# Sequence changes in a minibinder against a Planctomycetota host-attachment protein

The binder covered a largely helical surface of its target, the Planctomycetota "protein required for attachment to host cells". This surface combined the face of a long helix with a neighbouring hydrophobic patch, both bordered by charged residues. The binder was a three-helix design of 67 residues. All structures, and the effect of every swap, were computed predictions rather than measurements.

Target sequence: MQKFIDRRGRVWIVDIDNTTLRRVKTLTDVRLLDAIDGDLINRLATDPLLLGDVLFAICKPQADQQDVDDEAFAEGLAGDAIDEACKAVVDALVAYFPESRRRLLRKAADKQRMIETRGLEAIERRLDDPGLVDSIVSDLEQKLGVPMSNASSSNSPASSESTQGHSPSAN

Starting binder sequence: SFPALASQFRQLLYSFFFYFLSDDDEDAEEGMEEVFEEAVELVGDEDFEEAFKEFKEDFKEFKKERR

The predicted pose of the binder on its target:
């Protein structure tokens, strides 16, 4: 059972079955299983308005019980909540498939979680690397001690391309 | 900034997984290769590139087994 917590602290359960798929189709005109075909899945990952409409349709019974309308639901989908919601939808779609396909999909999702962690750590190391700052400082110190490296950098051709300033002669 | 890069990286990973789920194997493999190259360039780390290359090959093998 997949879930996410919205920006307002509400817990939403994302559970996909045939009743949910019909509701999503009825309310949003999105055929969620056909979403794997082509562009729709990428749009769900990168379009928070479409993601919000689909999630609201999935969560409609829970929203009704909490007296949360579509505007209030959409307001809760911002910041980190968007990433959590998208992850919950992916995991719920994986859980919907038959066991034979689900076993491979679960392995794939686990590996993706591992590579996500590795990539985020690598990005963080690069951004937190004091060597970037030290490299700038070291370059300035080398200018004071070894000015030749600075002269080599200044030889870069900085010419604007001439195509900007000329209209071709039209014949 | 870390939040912007992290968001871009996650979007690439979600796209990669969605291509993996696609039933059109030829489009899926092309999409996974494109996302792989973008993610490697975004992260800019050789150890990550090696890990992601192995990950990509695992996913291609998973797709063949699914058939």
């Amino acid at each position: 059972m997949q879930k996410f917590i919205d920006r307002r602290g509400r817990v939403w359960i994302v559970d996909i079955d045939n009743t949910t798929l019909r509701r999503v189709k009825t309310l949003t005109d999105v055929r969620l299983l056909d979403a794997i075909d082509g562009d729709l899945i990428n749009r769900l990952a990168t379009d928070p308005l479409l993601l919000g409409d689909v999630l609201f349709a999935i969560c409609k019974p829970q929203a009704d019980q909490q007296d949360v309308d579509d505007e209030a639901f959409a307001e809760g989908l911002a910041g980190d909540a968007i990433d959590e919601a998208c992850k919950a939808v992916v995991d719920a779609l994986v859980a919907y498939f038959p066991e034979s396909r689900r076993r491979l999909l679960r392995k794939a999702a686990d590996k993706q979680r591992m590579i996500e962690t590795r990539g985020l750590e690598a990005i963080e190391r690069r951004l937190d690397d004091p060597g970037l700052v030290d490299s700038i400082v070291s370059d300035l110190e080398q200018k004071l001690g070894v000015p030749m490296s600075n002269a080599s950098s200044s030889n870069s051709p900085a010419s604007s391309e001439s195509t900007q300033g000329h209209s071709p002669s039209a014949n | 900034s870390f939040p912007a890069l992290a968001s871009q990286f996650r979007q690439l990973l979600y796209s990669f997984f969605f291509y993996f789920l696609s039933d059109d194997d030829e489009d899926a493999e092309e999409g996974m290769e494109e996302v792989f190259e973008e993610a490697v360039e975004l992260v800019g780390d050789e150890d990550f590139e090696e890990a992601f290359k192995e990950f990509k090959e695992d996913f291609k093998e998973f797709k063949k087994e699914r058939r």

## Phe9Asn/Val43Ala

The Phe9Asn/Val43Ala swaps were predicted to compromise affinity relative to the starting design. Phe9, in helix 1, had packed against target Glu116, Gly119, Leu120 and Ile123, and Val43, in helix 2, had also touched target Ile123. Both swaps removed hydrophobic surface, a plausible cause, but the variant could not be placed reliably on the target.

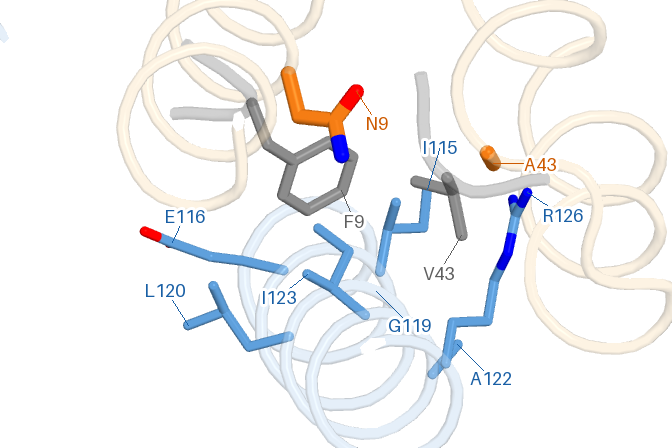
Phe9Asn/Val43Ala near target Leu120, Ile123 and Arg126, with old side chains gray, new ones orange and target residues blue. Each close-up shows one of several predicted models, with close polar atoms joined by dashes; the text counts only contacts that most of the models share.

## Phe55Met/Lys63Arg

Phe55Met/Lys63Arg was modeled next, and it appeared to enhance binding, becoming the running best. In helix 3, the flexible Met55 kept the phenylalanine's contacts with target Lys111, Gln112 and Ile115, while neither residue at position 63 engaged the target steadily. These unchanged contacts did not explain the gain.

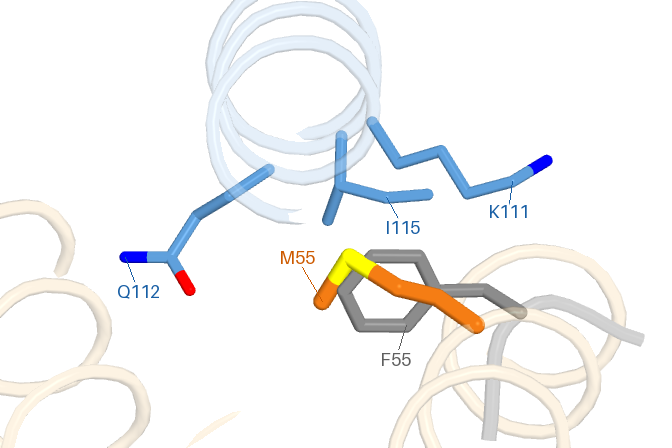
Phe55Met beside target Lys111, Gln112 and Ile115.

## Asp24Ile/Phe48Asn

The Asp24Ile/Phe48Asn variant was predicted to bind far less tightly than the running best. Loop residue Asp24 had made no lasting contact, whereas Phe48, in helix 3, had covered target Ile115 and Gly119. No dependable binding mode emerged. Replacing that ring with a polar amide may have been costly, although the swaps were not separated.

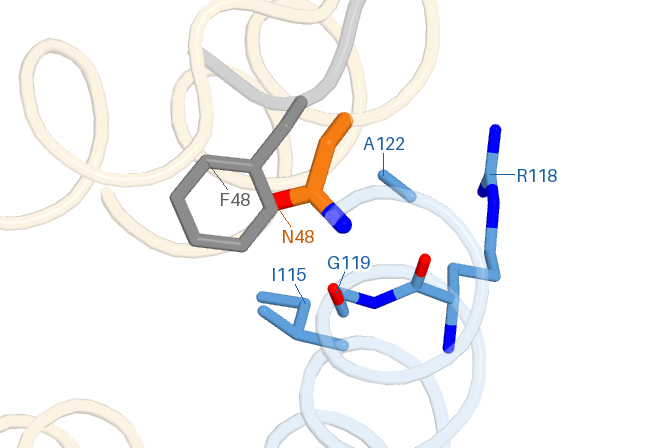
Phe48Asn near target Ile115, Arg118 and Gly119.

## Phe9Gly

The Phe9Gly swap severely compromised predicted affinity. It deleted the side chain that had lain across target Glu116, Gly119, Leu120 and Ile123, and the binder's placement became uncertain. Position 9 probably needed hydrophobic bulk, and glycine may also have loosened the helix.

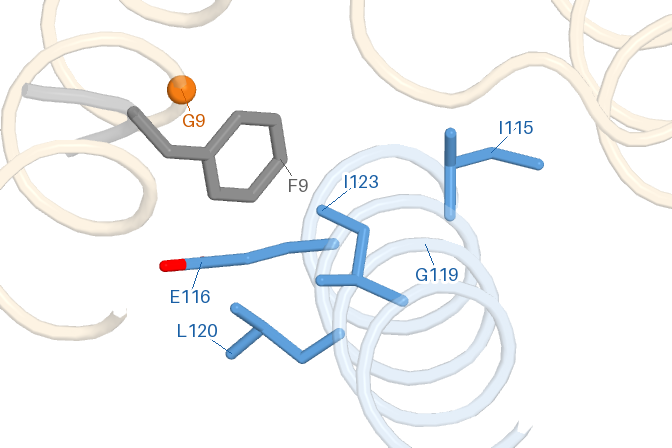
Phe9Gly opposite target Glu116, Gly119, Leu120 and Ile123.

## Asp45Met/Asp58Met

When modeled, Asp45Met/Asp58Met appeared to impair binding greatly. Asp45, in a loop, had formed a salt bridge with target Arg125, and Asp58, in helix 3, another with target Lys111. The variant had no trustworthy docked arrangement. Since methionine cannot pair with a charge, at least one of these bridges probably mattered.

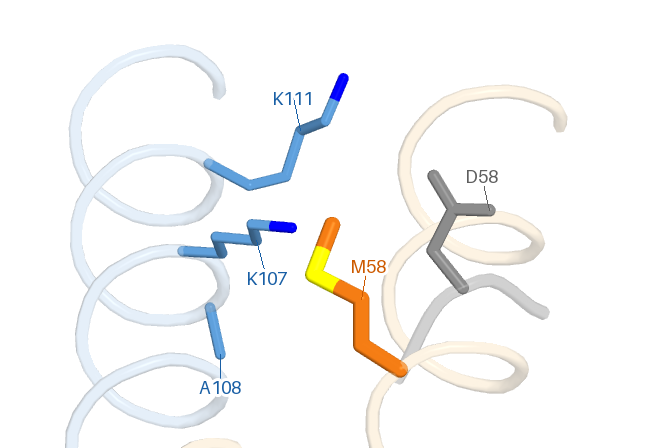
Asp58Met near target Lys107, Ala108 and Lys111.

## Ser7Arg

The Ser7Arg variant was predicted to bind about as tightly as the running best and was not kept. Neither side chain at this helix 1 position held a steady contact. Elsewhere, binder Gln11 settled against target Ala45 and binder Ser22 against target Ala35, without evident benefit.

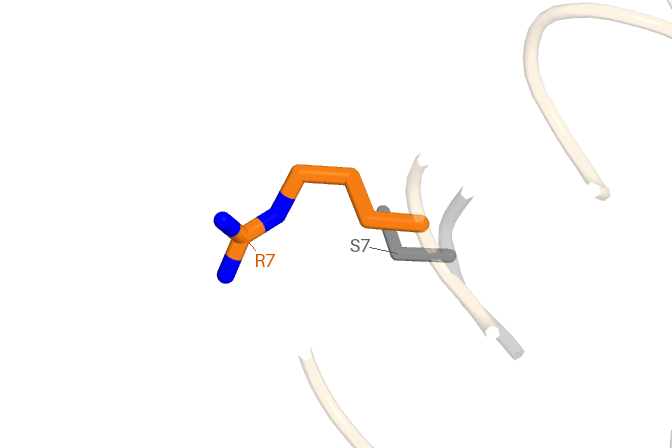
Ser7Arg, with no target residue close enough to be drawn.

## Gln11Gly

The Gln11Gly swap greatly boosted predicted affinity and was carried forward. Gln11, in helix 1, had only grazed target Ala45 and Thr46, and glycine similarly brushed target Asn42 and Ala45. However, binder Ser15 gained a hydrogen bond to the backbone of target Gly38, and binder Tyr14 reached target Val90. Removing the side chain may have let the helix sit closer to this patch, outweighing the contacts that binder Leu13 and Phe17 lost with target Gln112 and Ala108, respectively.

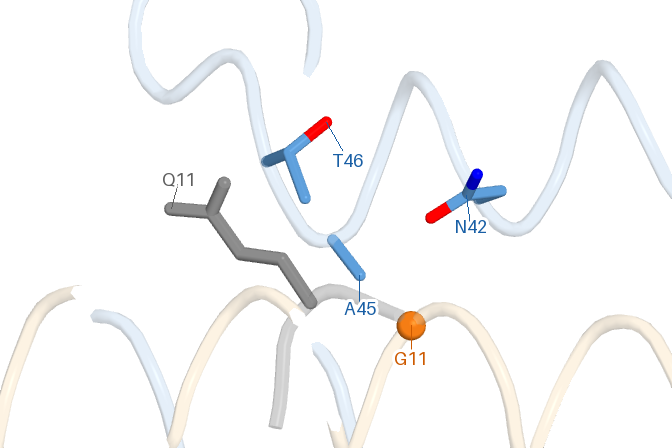
Gln11Gly beside target Asn42, Ala45 and Thr46.

## Phe62Glu

In the model, Phe62Glu appeared to leave binding essentially unaffected, and it was not adopted. Phe62, in helix 3, had lightly touched target Leu104 and Ala108, whereas glutamate formed a salt bridge with target Lys107. Exposed ion pairs often contribute little, so one weak interaction may have replaced another.

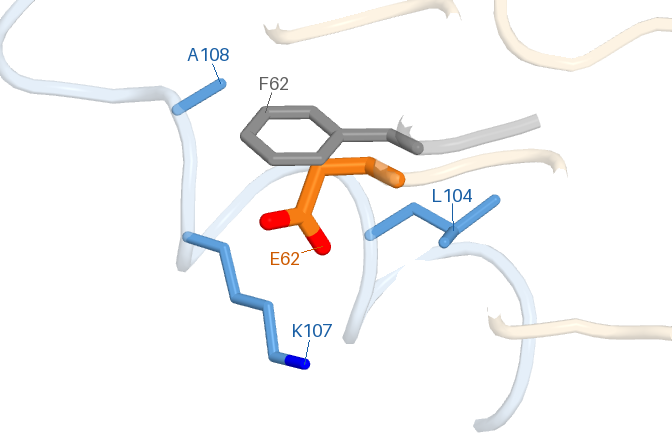
Phe62Glu near target Leu104, Lys107 and Ala108.

## Phe9Leu

The Phe9Leu variant was predicted to bind less tightly than the running best. Leucine retained packing with target Gly119, Leu120 and Ile123 but did not reach target Glu116. New contacts from binder Leu13 and Met55 to target Gln112 apparently did not compensate for the smaller side chain in this background.

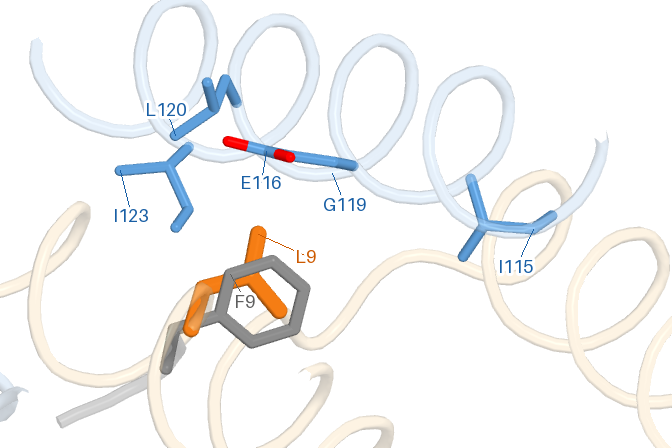
Phe9Leu opposite target Glu116, Gly119, Leu120 and Ile123.

## Phe2Leu/Gly11Phe

The Phe2Leu/Gly11Phe swaps sharply reduced predicted affinity. Phe2, at the start of helix 1, had spanned target Leu120, Ile123, Glu124 and Leu127, of which leucine kept only the last. Phe11 rested on target Ala45, while binder Tyr14 lost that contact and binder Ser15 lost its hydrogen bond to target Gly38. Thinner packing at position 2, crowding at position 11, or both could have been responsible.

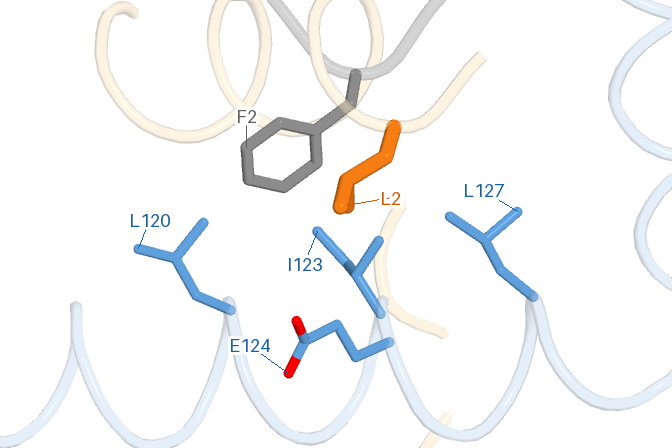
Phe2Leu near target Leu120, Ile123, Glu124 and Leu127.

## Leu5Gln/Met55Tyr

Modeling Leu5Gln/Met55Tyr suggested enhanced binding, and the pair entered the running best. Gln5, in helix 1, kept leucine's contact with target Ile123, gave up target Leu127 and hydrogen-bonded to target Arg126. Tyr55 packed against target Gln112 as well as Lys111 and Ile115, which methionine had been touching. Either the new polar bond or the broader ring could have helped.

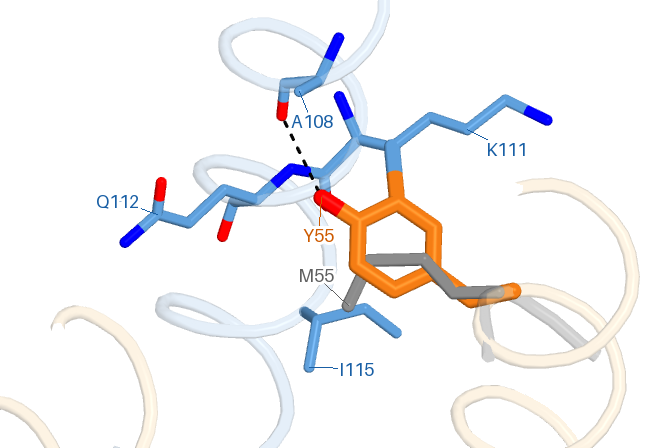
Met55Tyr beside target Lys111, Gln112 and Ile115.

## Tyr14Asp/Phe59Ile

The Tyr14Asp/Phe59Ile complex was predicted to be far weaker than that of the running best. Tyr14, in helix 1, had contacted target Ile41, Ala45, Cys86 and Val90, but aspartate reached only the first. Position 59, in helix 3, touched target Ala108 before and after. A charge in the hydrophobic patch was the likelier cause, though this pair could not establish it.

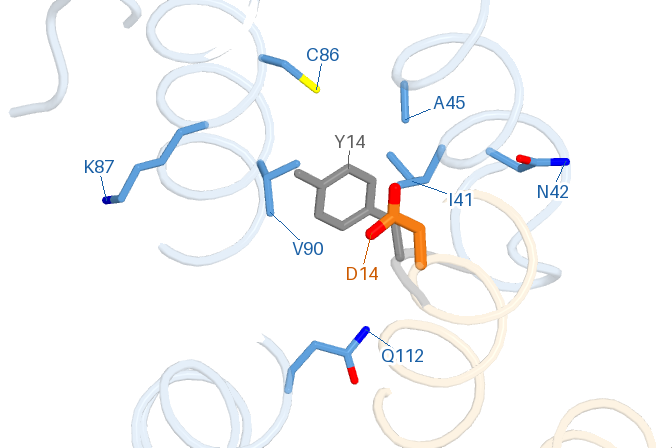
Tyr14Asp among target Ile41, Ala45, Cys86 and Val90.

## Asp23Ser

The Asp23Ser swap strongly compromised computed affinity. In the running best, this loop aspartate formed a salt bridge with target Arg101, while serine found no stable partner. Packing also rearranged, with binder Tyr14 losing target Ile41 and Val90, and binder Phe17 trading target Leu105 for Val90. The bridge may have helped hold helix 1 in position.

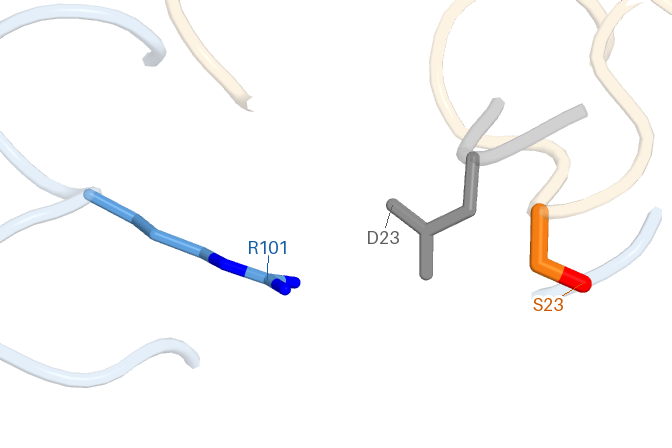
Asp23Ser beside target Arg101.

## Phe2Asn/Gly11Tyr

As modeled, Phe2Asn/Gly11Tyr appeared to impair binding severely. It removed the ring that had covered target Leu120, Ile123, Glu124 and Leu127, and added bulk where glycine had skirted target Asn42 and Ala45. The complex was too uncertain to assign new contacts, and the two positions again could not be disentangled.

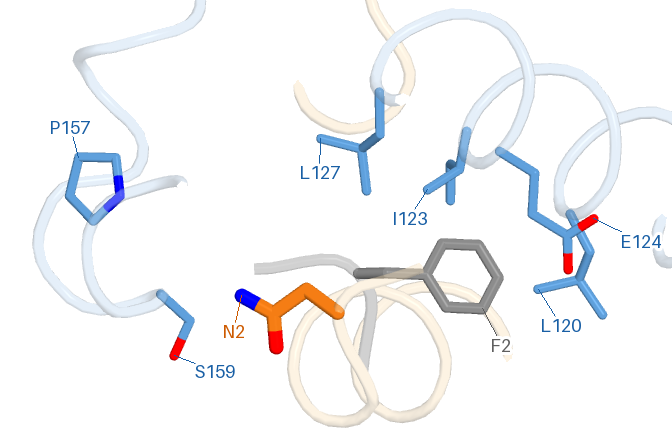
Phe2Asn near target Leu120, Ile123, Glu124 and Leu127.

## Tyr14Asp

The variant carrying Tyr14Asp alone was predicted to bind far less tightly than the running best. Aspartate touched target Ile41 and Val90 but lost target Ala45 and Cys86. This swap was therefore damaging without Phe59Ile, probably because a short carboxylate fills a nonpolar site poorly and is costly to remove from water.

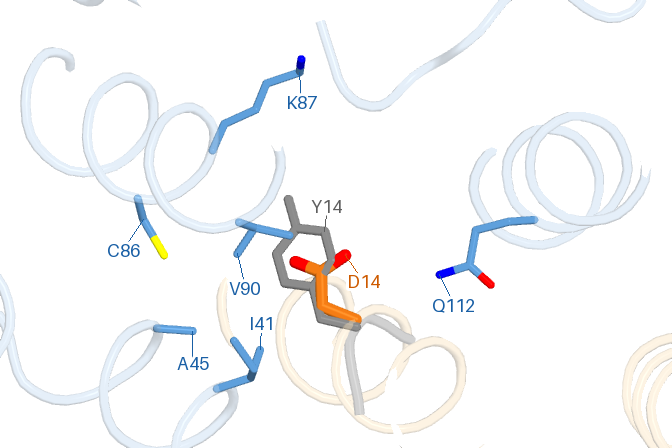
Tyr14Asp near target Ile41, Ala45, Cys86 and Val90.

## Phe9Leu in the Gln5/Tyr55 background

Here the Phe9Leu swap boosted predicted affinity and was retained. Leucine again kept target Gly119, Leu120 and Ile123 and lost Glu116. This time, binder Phe17, Leu21 and Tyr55 gained contacts with target Ala109, Arg102 and Ala108, respectively. The background differed from the earlier attempt only by Leu5Gln/Met55Tyr, which may have allowed the binder to seat differently around the smaller side chain.

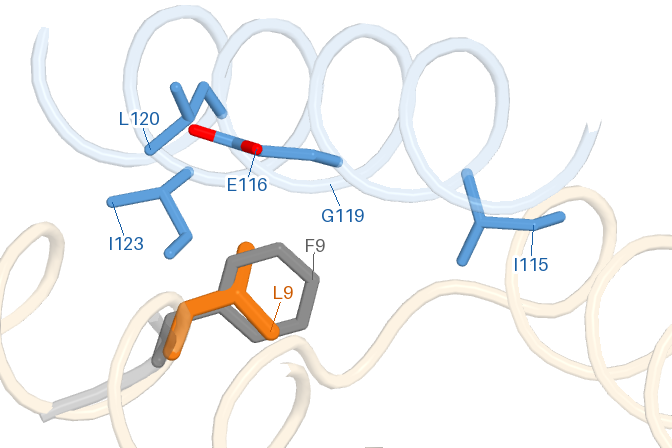
Phe9Leu beside target Glu116, Gly119, Leu120 and Ile123.

## Phe18Leu

The model of Phe18Leu indicated greatly impaired binding. Phe18, in helix 1, had nestled among target Ala35, Ile36, Ile41, Val90, Leu93 and Val94. Leucine touched only target Leu32, the binder shifted, and its Tyr14 lost target Ala45 and Cys86. Hydrophobicity alone seemed insufficient here without the ring's size and shape.

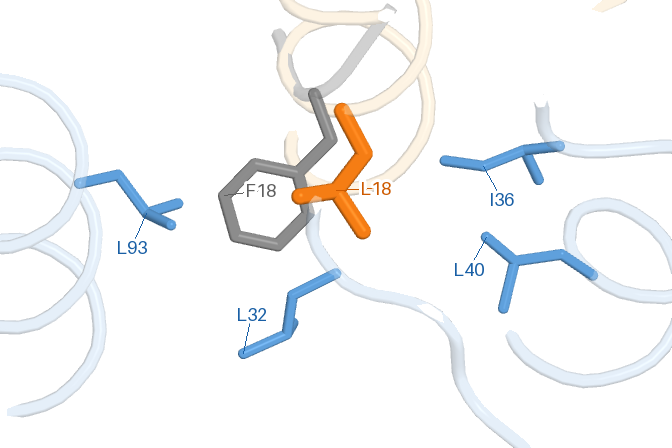
Phe18Leu near target Leu32, Ile36 and Leu93, with the old binder laid onto the new pose.

## Ser22Val

The Ser22Val variant was predicted to bind much less tightly than the running best. Loop residue Ser22 had hydrogen-bonded to target Asp37, whereas valine merely grazed target Ile36. Binder Tyr14 and Leu21 also lost target Cys86 and Arg102, respectively. The hydroxyl probably helped anchor the loop.

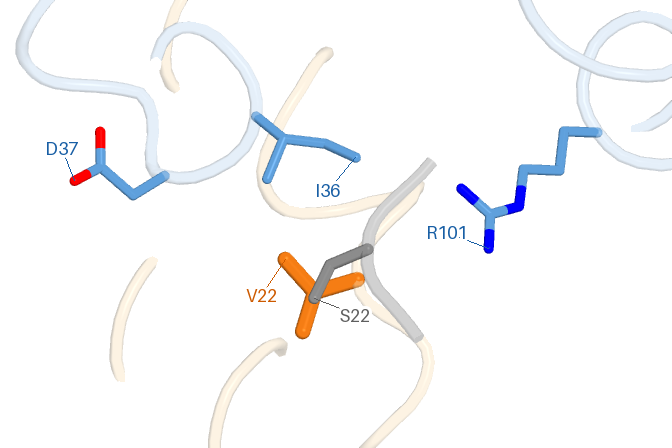
Ser22Val near target Ile36, Asp37 and Arg101.

## Leu5Gln/Phe9Leu/Gln11Gly/Phe55Tyr/Lys63Arg

The best design overall carried these five swaps and was predicted to bind far more tightly than the starting design, with a confidently modeled interface.

Final binder sequence: SFPAQASQLRGLLYSFFFYFLSDDDEDAEEGMEEVFEEAVELVGDEDFEEAFKEYKEDFKEFRKERR

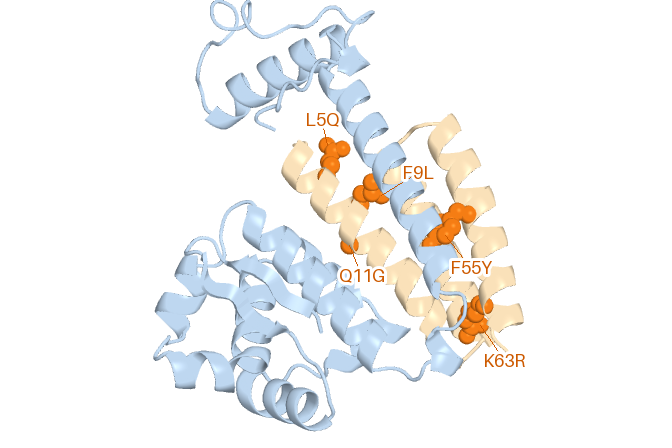
The final complex, with the target pale blue, the binder pale orange and side chains that differ from the start as orange spheres.

The predictions favored aromatic side chains at binder positions 14 and 18, filling the hydrophobic patch around target Ile41 and Val90. Along the target's long helix, the interface rested on binder Phe2, Phe48, Tyr55 and a sizeable hydrophobe at position 9, where the choice between leucine and phenylalanine depended on the background. Of those four positions, only 9 was changed alone. Glycine was favored at binder position 11, facing target Ala45.

At the margins, the predictions favored complementary polar groups: binder Ser22 for target Asp37, and binder Asp23 near target Arg101, although that salt bridge was not seen in the final model. Paired swaps gave weaker support for binder Gln5, Asp45 and Asp58 opposite the target's basic residues. The changes to avoid were putting small or polar residues at the hydrophobic anchors, shrinking binder Phe18, removing the loop's polar interactions and, possibly, adding bulk at position 11.